# Reading a helix-and-loop surface: a nanobody against an AraC-type domain

The surface at issue here asks a binder to do two things at once. Part of it is greasy, with leucine, isoleucine, phenylalanine and cysteine side chains lying among arginines and glutamates on neighboring helices. The rest is loop, where exposed backbone groups need hydrogen-bond partners. A good binder must bury nonpolar surface without stranding polar groups or setting like charges against each other.

The target is an HTH araC/xylS-type domain-containing protein from Lachnoclostridium sp. An169. Domains of this family typically bind DNA through helix-turn-helix motifs. The binder is a nanobody, a single antibody domain whose loops CDR1, CDR2 and CDR3 make most of the contacts. All structures and binding outcomes below are computed predictions; none comes from a laboratory measurement.

Target sequence: MLSCIQNGDTSRLRDLLLGPQNHLNEGHLAEKMQDIDSVNALLYTALLDFAERVSQHKTPQGMSYEIYESIQFINQNVNRKIRVDDVARHANLSRSSLNRKFKSELGFDVSRFIMRCKLEEAKRLLTYSDRSLSEISSYLCFSSQAYFQNVFKKQYGITPLNYRNKTIIS

Starting nanobody: QVQLVESGGGLVQPGGSLRLSCAASRSISDFIRVGWYRQAPGKERESVASHFLTGSTKYADSVKGRFTISRDNAKNTVYLQMNSLKPEDTAVYYCTTLDFSTIRFSWGQGTQVTVSS

Predicted starting complex, target first:
Amino acid sequence: MLSCIQNGDTSRLRDLLLGPQNHLNEGHLAEKMQDIDSVNALLYTALLDFAERVSQHKTPQGMSYEIYESIQFINQNVNRKIRVDDVARHANLSRSSLNRKFKSELGFDVSRFIMRCKLEEAKRLLTYSDRSLSEISSYLCFSSQAYFQNVFKKQYGITPLNYRNKTIIS
Amino acid sequence: QVQLVESGGGLVQPGGSLRLSCAASRSISDFIRVGWYRQAPGKERESVASHFLTGSTKYADSVKGRFTISRDNAKNTVYLQMNSLKPEDTAVYYCTTLDFSTIRFSWGQGTQVTVSS
């Protein structure tokens, strides 16, 4: 726990504190305060109480915690094959509940959002790397380079190659 | 970080109208969500209206049919047209944006709307 805080890794701390077994129990807390190891348990319990208070609040923009976490999961994993079920499992929601929340809070269904995140990363790779279109397609786990080019053009109105050439010129 | 400046608030009689504006310091065309929240004295901040990048809109039940959100990407401005105003609409109204690529939110300083006779 302290190493997560010392390393500034708040996502690990959040996972530790907000997991399904992080409920405070007043009787358990009182019992643990009666020995030296109870000082550590008190600190752990205080962190769990803080995490519970944070988890009960939406982000300032009213986005639910499950959707915020799902977005982070998708963005951290654009280089992998991401299925809707993977995101639903991460958020501890059914597929239908996840899609409903995504539509309500972001205006996307989950699969469209995943695709869009991959295409936004493709734009960055086209601009800031020299990876070939084949390498970018494989890195983002598109089924083929042709499919990648088609969905990219559908989304942005230009091919990936033309996008790259346009950003190089400028 | 985008800077947001709200304007158009003021005092209005019940049944009146106001148009709020939110000027952004950079392009809003790529923001996944732009919207308006409000906070009445002693109450929690609540979502009023959202305009998504996909083109869809969402309204709080209390304002449906009376309020309309729109965006003008050429002027980098978000609007909230408020019609048939009620005393319950009295609040500070905040503009907010959600950046798609970083999932960062930005807020304006707020503009006061007061509905009273």
């Amino acid at each position: 726990m302290l190493s997560c805080i010392q390393n500034g890794d708040t996502s690990r701390l959040r996972d530790l504190l907000l997991g399904p077994q992080n409920h405070l129990n007043e009787g358990h807390l009182a019992e643990k305060m009666q020995d030296i190891d109870s000082v550590n348990a008190l600190l752990y319990t205080a962190l769990l109480d803080f995490a519970e208070r944070v988890s009960q609040h939406k982000t300032p923009q009213g986005m639910s915690y499950e959707i915020y976490e799902s977005i982070q999961f998708i963005n951290q994993n654009v280089n992998r094959k991401i299925r809707v079920d993977d995101v639903a499992r991460h958020a501890n929601l059914s597929r239908s509940s996840l899609n409903r929340k995504f539509k309500s809070e972001l205006g996307f269904d989950v699969s469209r959002f995943i695709m869009r995140c991959k295409l936004e990363e493709a734009k960055r790779l086209l601009t800031y790397s020299d990876r070939s279109l084949s390498e970018i397609s494989s890195y983002l786990c598109f089924s083929s380079q042709a499919y990648f080019q088609n969905v990219f053009k559908k989304q942005y109105g230009i091919t990936p190659l033309n996008y790259r050439n346009k950003t190089i010129i400028s | 970080q985008v800077q947001l400046v709200e304007s158009g608030g003021g005092l209005v009689q019940p049944g009146g109208s106001l148009r709020l504006s939110c000027a952004a310091s950079r392009s809003i065309s790529d923001f996944i969500r732009v919207g308006w929240y409000r906070q009445a004295p002693g109450k929690e901040r609540e979502s009023v209206a959202s305009h998504f990048l996909t083109g869809s809109t969402k309204y709080a039940d209390s304002v449906k049919g009376r309020f309309t959100i729109s965006r003008d990407n050429a002027k980098n401005t978000v609007y909230l047209q408020m019609n048939s105003l009620k005393p319950e609409d009295t609040a500070v109204y905040y503009c907010t944006t959600l950046d798609f690529s970083t999932i960062r939110f930005s807020w304006g300083q707020g503009t006061q709307v007061t509905v009273s006779s």

Residues are numbered sequentially along each chain as shown.

In the starting model, the binder's Phe100 lies against the target's Phe113, Arg116, Cys117 and Glu120, while Ile103 covers Tyr68 and Ile71. Phe52 sits over Glu105, Leu106 and Gly107. At the loop, binder residues Arg33 and Tyr37 hydrogen-bond to the target's backbone around Gln61. Each candidate below changes the working design, meaning the best one so far.

## CDR2 over the Gly107 turn, and the end of CDR3

The first candidate is T54Q, in CDR2. Thr54 hydrogen-bonds through its side chain to the backbone of the target's Gly107 and rests against Phe108. The change is predicted to weaken binding greatly, so Thr54 stays. The model finds no reliable placement for the new complex. Glutamine is longer but still polar, and the contacts alone do not explain so large a drop.

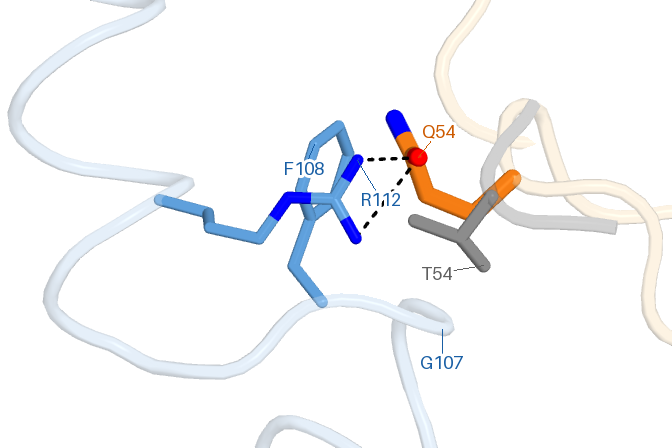
T54Q in close-up, with the old side chain gray, the new one orange, and the target's Gly107, Phe108 and Arg112 blue. The close-ups each come from a single predicted structure, whose polar contacts are dashed; the text follows the consensus of the predictions, so the two can differ.

Next comes S56I, also in CDR2, where Ser56 only grazes the target's Gly107. This candidate ranks far lower, and the working design is unchanged. Again no dependable pose emerges. Isoleucine is bulkier and nonpolar, which may suit this edge of the interface poorly.

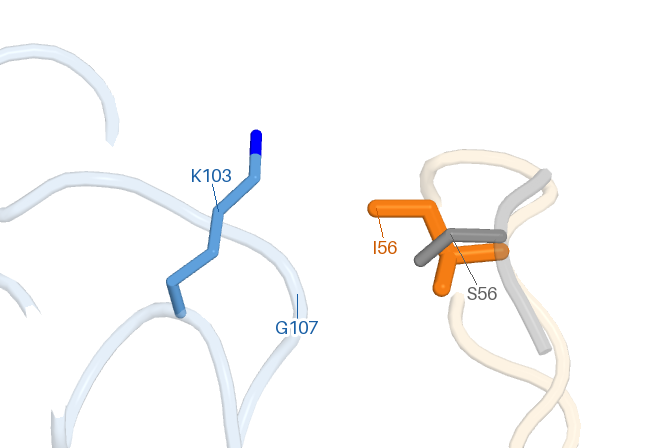
S56I beside the target's Lys103 and Gly107.

S106L moves to the end of CDR3. Ser106 makes no lasting contact with the target. Computed binding goes down, though less steeply than for the two previous candidates, and Ser106 is kept. The new complex has no trustworthy placement, and with no contact to lose, the interface offers no clear explanation.

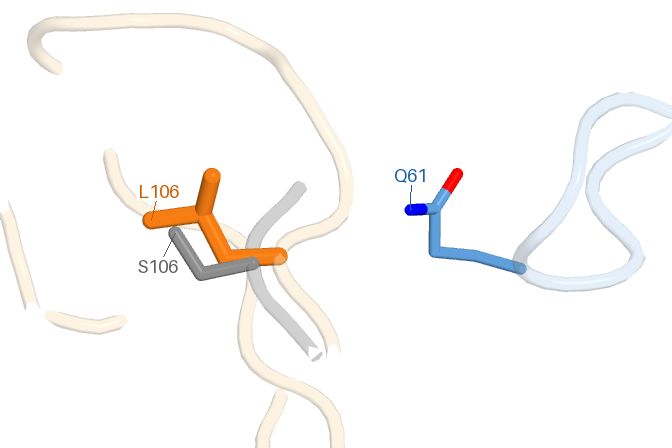
S106L laid onto the earlier design's pose, near the target's Gln61.

T54D/S56V/S106L changes three positions together. Thr54 still has its hydrogen bond to Gly107's backbone and its contact with Phe108, Ser56 touches Gly107 lightly, and Ser106 makes no steady contact. The trio is predicted to bind far more weakly, and none of it is carried forward. The model cannot place the complex with confidence, and the changes cannot be judged separately.

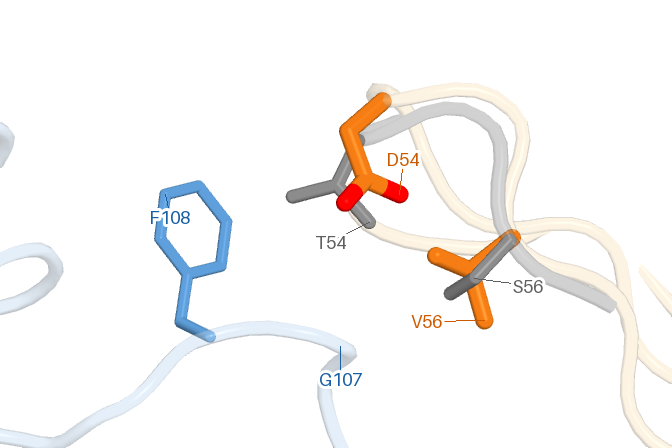
T54D and S56V laid onto the earlier design's pose, with the target's Gly107 and Phe108.

F52W replaces one aromatic side chain with a larger one. Phe52 rests on the target's Glu105, Leu106 and Gly107. The candidate is predicted to bind much worse, leaving Phe52 in place. No settled pose is found; the extra bulk of tryptophan may be hard to fit here.

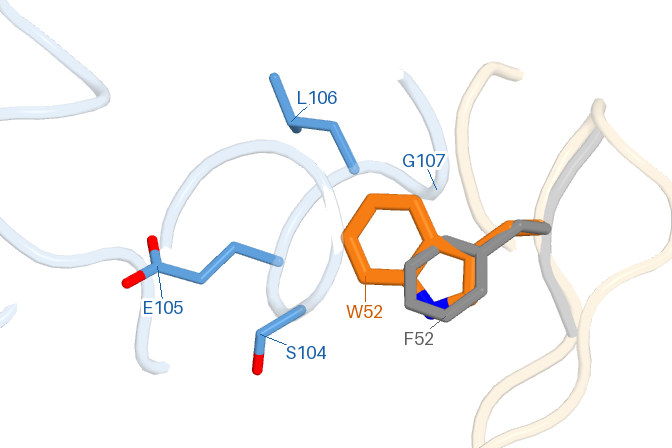
F52W laid onto the earlier design's pose, over the target's Ser104, Glu105, Leu106 and Gly107.

F52D puts a small, negatively charged side chain at the same position, in place of the phenylalanine that covers Glu105, Leu106 and Gly107. Computed binding goes down sharply, and the working design again stands. The pose is unreliable. Aspartate gives up the nonpolar ring and brings a negative charge toward Glu105, a plausible double cost.

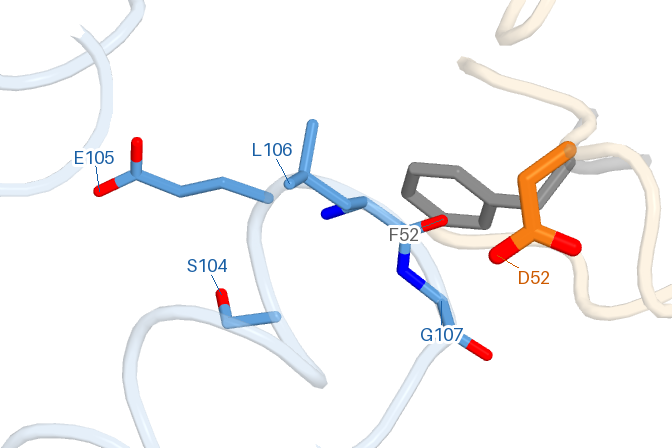
F52D laid onto the earlier design's pose, with the target's Ser104, Glu105, Leu106 and Gly107.

## CDR3 between the helices and the Gln61 loop

L53R/L98R/F100K introduces three positive charges. In the working design, Leu53 of CDR2 barely meets the target's Arg116, Leu98 of CDR3 covers Met63, and Phe100 lies along Phe113, Arg116, Cys117 and Glu120. The combination ranks far lower and is not kept. No firm pose remains to compare. Added positive charge near Arg116 is a likely burden, but the set does not show which change matters most.

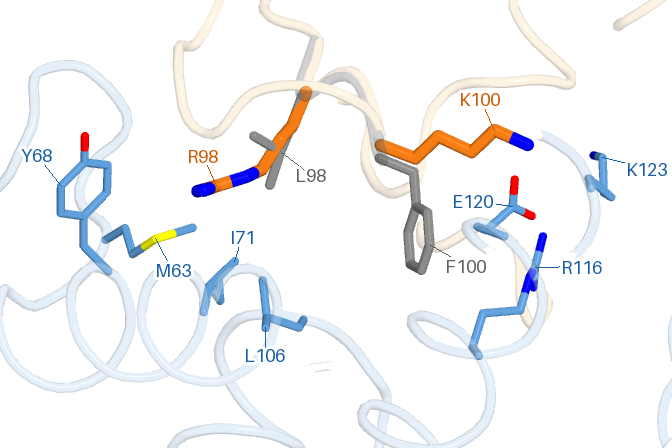
L98R and F100K laid onto the earlier design's pose, among target residues including Met63, Ile71, Arg116 and Glu120.

L53Y/L98Y/F105R keeps Phe100 and changes its neighbors. Leu53 and Leu98 have the contacts just described, while Phe105 covers the target's Gln61 and Met63. The candidate is predicted to bind far worse, so all three original residues stay. Its placement is uncertain. Larger side chains at all three positions may crowd the interface, though their effects cannot be separated.

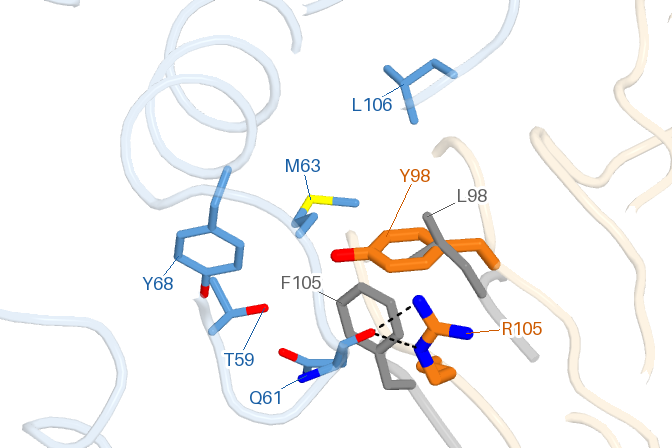
L98Y and F105R near the target's Thr59, Gln61, Met63, Tyr68 and Leu106.

F105L changes position 105 alone, replacing the ring that touches Gln61 and Met63. It is predicted to strengthen binding, and F105L joins the working design. Leu105 now rests on the target's Pro60, Gln61 and Gly62. A smaller nonpolar side chain may fit more easily along this loop.

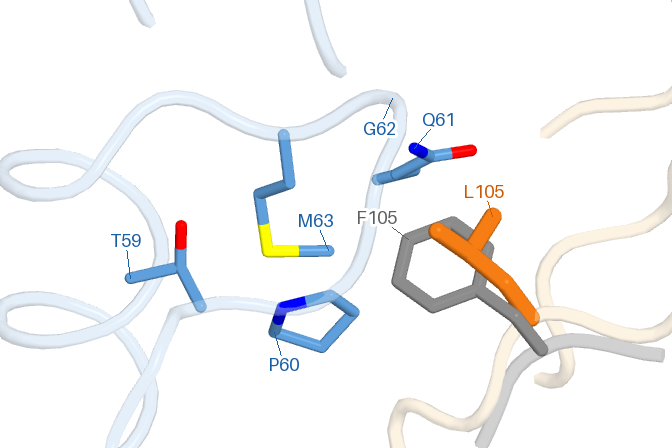
F105L along the target's loop from Thr59 to Met63.

## CDR1 and CDR2 around Phe108

I32L/T54D/L105Y spans all three CDRs. Ile32 of CDR1 touches the target's Leu106 and Phe113. Thr54 hydrogen-bonds to Gly107's backbone and touches Gly107 and Phe108; Leu105 lies on Pro60, Gln61 and Gly62. The candidate is predicted to bind much more weakly, and the working design keeps all three residues. The model gives no dependable pose, so the contacts cannot single out a cause.

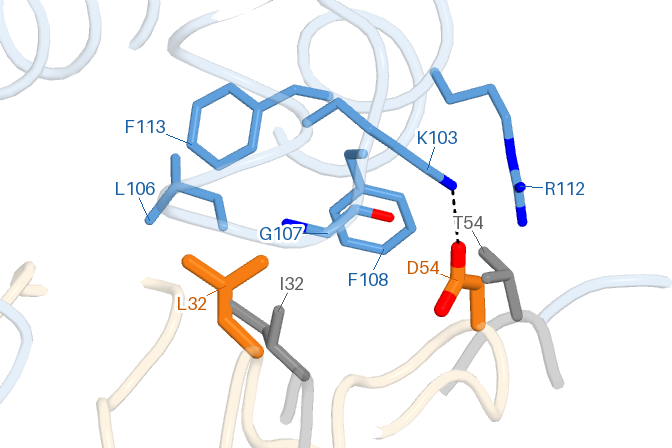
I32L and T54D around the target's Leu106, Gly107, Phe108 and Phe113.

I32L/L53M/T54Q concentrates on CDR1 and CDR2. Ile32 and Thr54 start with the contacts above, and Leu53 lightly touches the target's Phe108 and Arg116. This candidate ranks higher, and all three changes are carried forward. Leu32 now covers Phe108 and Phe113, Met53 settles on Phe108 and Arg116, and Gln54 lies against Phe108 without Thr54's hydrogen bond to Gly107. Arg33 gains a hydrogen bond to Gln61's backbone, while Leu105 loses its contact with Pro60. Closer nonpolar contact around Phe108 may help, but the credit belongs to the set.

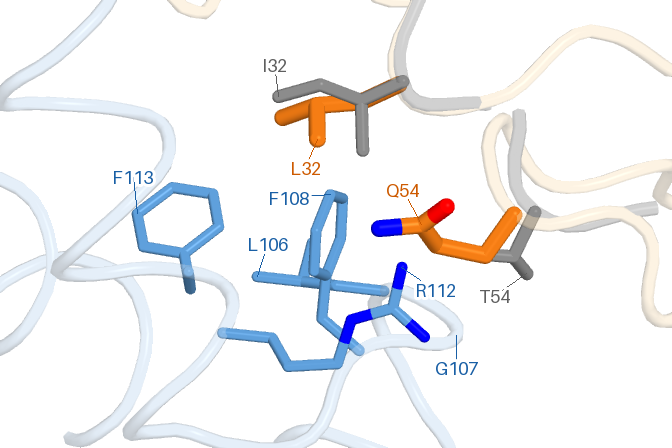
I32L and T54Q around the target's Leu106, Gly107, Phe108 and Phe113.

L32P tests position 32 alone, where Leu32 now touches Phe108 and Phe113. Computed binding falls steeply, and Leu32 remains. The complex no longer has a reliable placement. Proline is more rigid and lacks leucine's flexible side chain, so it may not reach the same nonpolar surface.

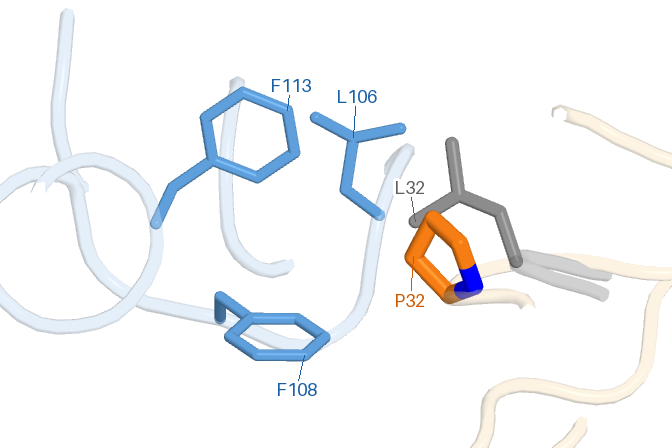
L32P near the target's Leu106, Phe108 and Phe113.

L32Y/R33K/F52L changes two CDR1 residues and one in CDR2. Leu32 meets Phe108 and Phe113, Arg33's side chain hydrogen-bonds to the backbone of Gln61 and Glu105, and Phe52 covers Glu105, Leu106 and Gly107. Together the changes are predicted to weaken binding greatly, and none is retained. With no steady pose, it is unclear whether one change or the combination is responsible.

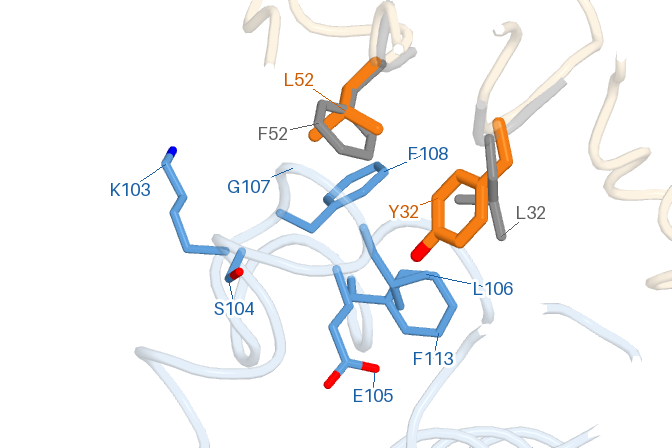
L32Y and F52L laid onto the earlier design's pose, with the target's Glu105, Leu106, Gly107, Phe108 and Phe113.

## From the Arg124 edge to the Pro60 loop

F52L/L98I/S101D pairs two nonpolar replacements with a new negative charge. Phe52 keeps its usual place over Glu105, Leu106 and Gly107, Leu98 covers Met63, and Ser101 of CDR3 has no steady contact. The candidate is predicted to bind less well, and the working design does not change.

This time the contacts can be read. Leu52 still touches Glu105 and Leu106 but not Gly107, and Ile98 turns to Gln61. Asp101 forms a salt bridge with the target's Arg124, and its backbone hydrogen-bonds to Asn75. Elsewhere, binder Asp30 forms a salt bridge with Lys123 but lies near the like-charged Glu120, Phe100 gains contact with Phe108, and Lys58 loses its hydrogen bond to Ser104. The new charge pairs evidently do not make up for the losses, though which loss counts most is unresolved.

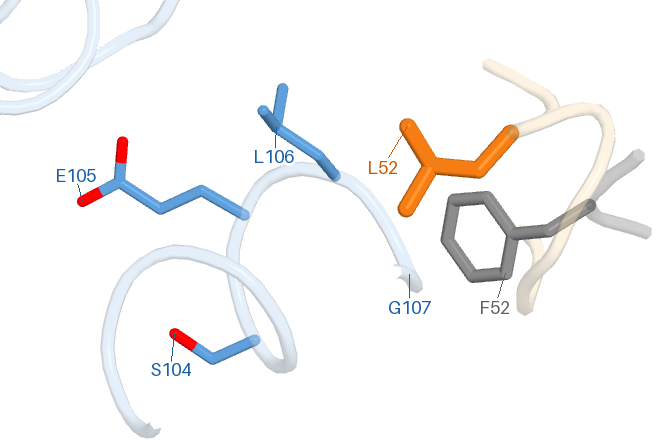
F52L over the target's Ser104, Glu105, Leu106 and Gly107.

F100Y adds one hydroxyl to the ring that lies against Phe113, Arg116, Cys117 and Glu120. It ranks far lower, so Phe100 is kept. The model does not hold the complex in a confident pose. The added polar group may be costly beside the nonpolar Phe113 and Cys117.

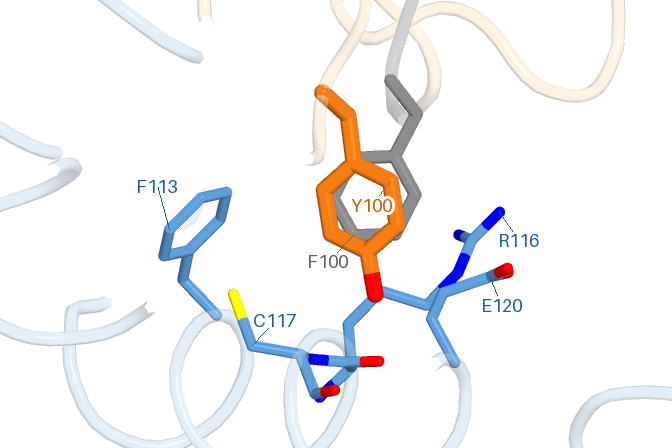
F100Y among the target's Phe113, Arg116, Cys117 and Glu120.

L105Q returns to the loop. In the current working design, Leu105 has only light contact with the target's Pro60 and Gln61. Computed binding goes up by a large margin, and Gln105 enters the working design. Its side chain hydrogen-bonds to Gln61's backbone while resting on Pro60. Tyr37 also gains a hydrogen bond to that backbone, while Arg33 loses its bond to Glu105's backbone. A polar side chain that can pair with the exposed loop is a likely advantage over leucine.

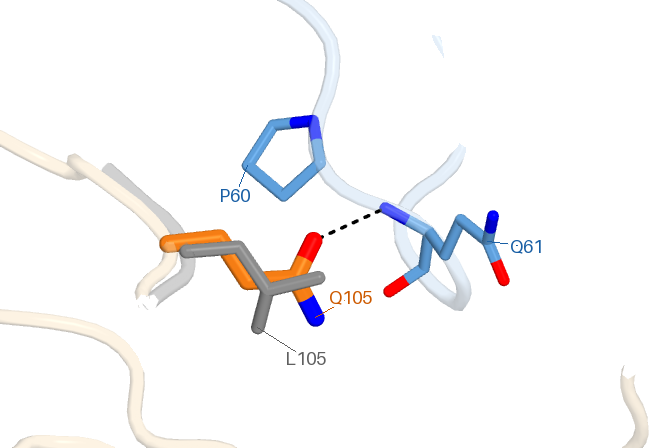
L105Q at the target's Pro60 and Gln61.

F52W/L98T/S101Y revisits three positions. Phe52 still covers Glu105, Leu106 and Gly107, Leu98 now lies on Pro60, and Ser101 just reaches Arg124. The trio is predicted to bind far more weakly, and the working design is left alone. No reliable pose survives. Tryptophan's bulk may contribute, but the other two changes cannot be cleared.

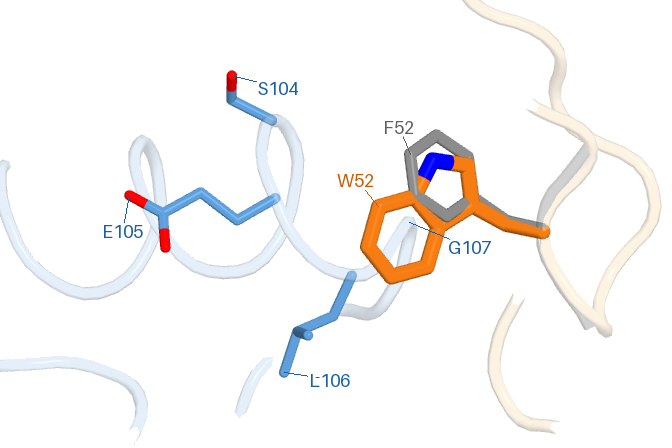
F52W laid onto the earlier design's pose, over the target's Ser104, Glu105, Leu106 and Gly107.

R33Y/S56G/F100Y combines changes from each CDR. Arg33 hydrogen-bonds to the backbone of Gln61 and Gly62, Ser56 brushes Gly107, and Phe100 covers Phe108, Phe113, Arg116, Cys117 and Glu120. The candidate is predicted to bind much worse, and its changes are set aside.

The whole pose shifts. Tyr33 rests on Pro60, Gly56 has no steady contact, and Tyr100 loses Cys117 while gaining a side-chain hydrogen bond to Arg116 and a backbone one to Asn75. Asp30 pairs with Lys123, Ser50 hydrogen-bonds to Gln61's backbone, and Phe52 reaches Gly62. Against this, Leu32 leaves Phe108 and Tyr37 loses its hydrogen bond and packing at Gln61. Losing Arg33's charged side chain at the loop may hurt, but the three changes are not separable.

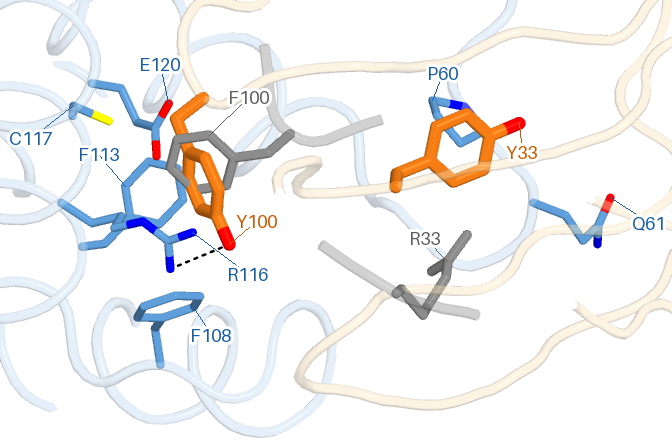
R33Y and F100Y with the target's Pro60, Gln61, Phe108, Phe113, Arg116 and Glu120.

## The best design and what this target wants

The overall best design is the one that gained L105Q. It differs from the start by I32L, L53M, T54Q and F105Q, and is predicted to bind far better.

Final nanobody: QVQLVESGGGLVQPGGSLRLSCAASRSISDFLRVGWYRQAPGKERESVASHFMQGSTKYADSVKGRFTISRDNAKNTVYLQMNSLKPEDTAVYYCTTLDFSTIRQSWGQGTQVTVSS

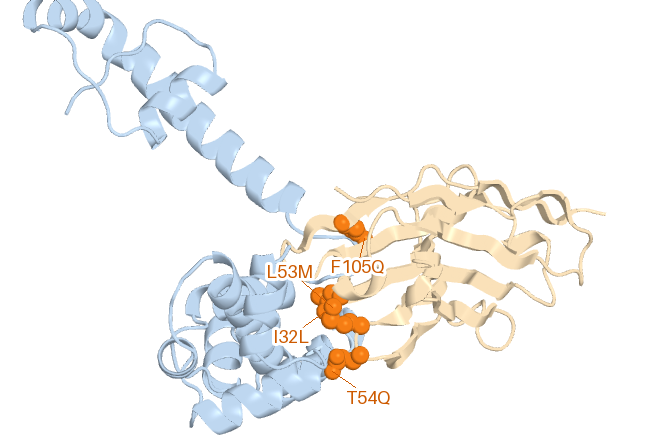
The whole final complex, with the target pale blue, the binder pale orange, and the side chains that differ from the start shown as orange spheres.

On the helices, the predictions favor a nonpolar aromatic at position 100, against the target's Phe108, Phe113 and Cys117. Phenylalanine serves there, and tyrosine alone is predicted to cost a great deal, even though it differs by only a hydroxyl. Ile103 covers Pro60, Met63, Tyr68 and Ile71 in the final model; it was never varied, so its importance is inferred from contacts.

Over Glu105, Leu106 and Gly107, the predictions favor phenylalanine at position 52. Tryptophan and aspartate each fare far worse alone. Leucine appears only in weaker combinations, so its own effect is open.

Around Phe108, the favored set is Leu32, Met53 and Gln54, best treated as a unit. T54Q alone is predicted to weaken the starting design, yet it belongs to a set that improves a later one, so its value may depend on its surroundings. Proline at position 32 is best avoided.

At the Pro60–Gln61 loop, the predictions favor side chains that satisfy exposed backbone. Gln105 does this while also touching Pro60, and Arg33 and Tyr37 hydrogen-bond there too. Replacements for Arg33 appear only in weaker combinations, which supports keeping it without proving the point. Leu98 also touches Pro60, and its replacements carry the same doubt.

At the edges, caution is favored. Isoleucine at position 56 and leucine at position 106 are each predicted to hurt, despite the slight or absent contact of the serines they replace. A new salt bridge, such as Asp101 with Arg124, is no guarantee of a gain if it arrives with losses elsewhere. Overall, the predictions favor a snug nonpolar core on the helices, polar partners for the loop backbone, and restraint with bulk or charge in between.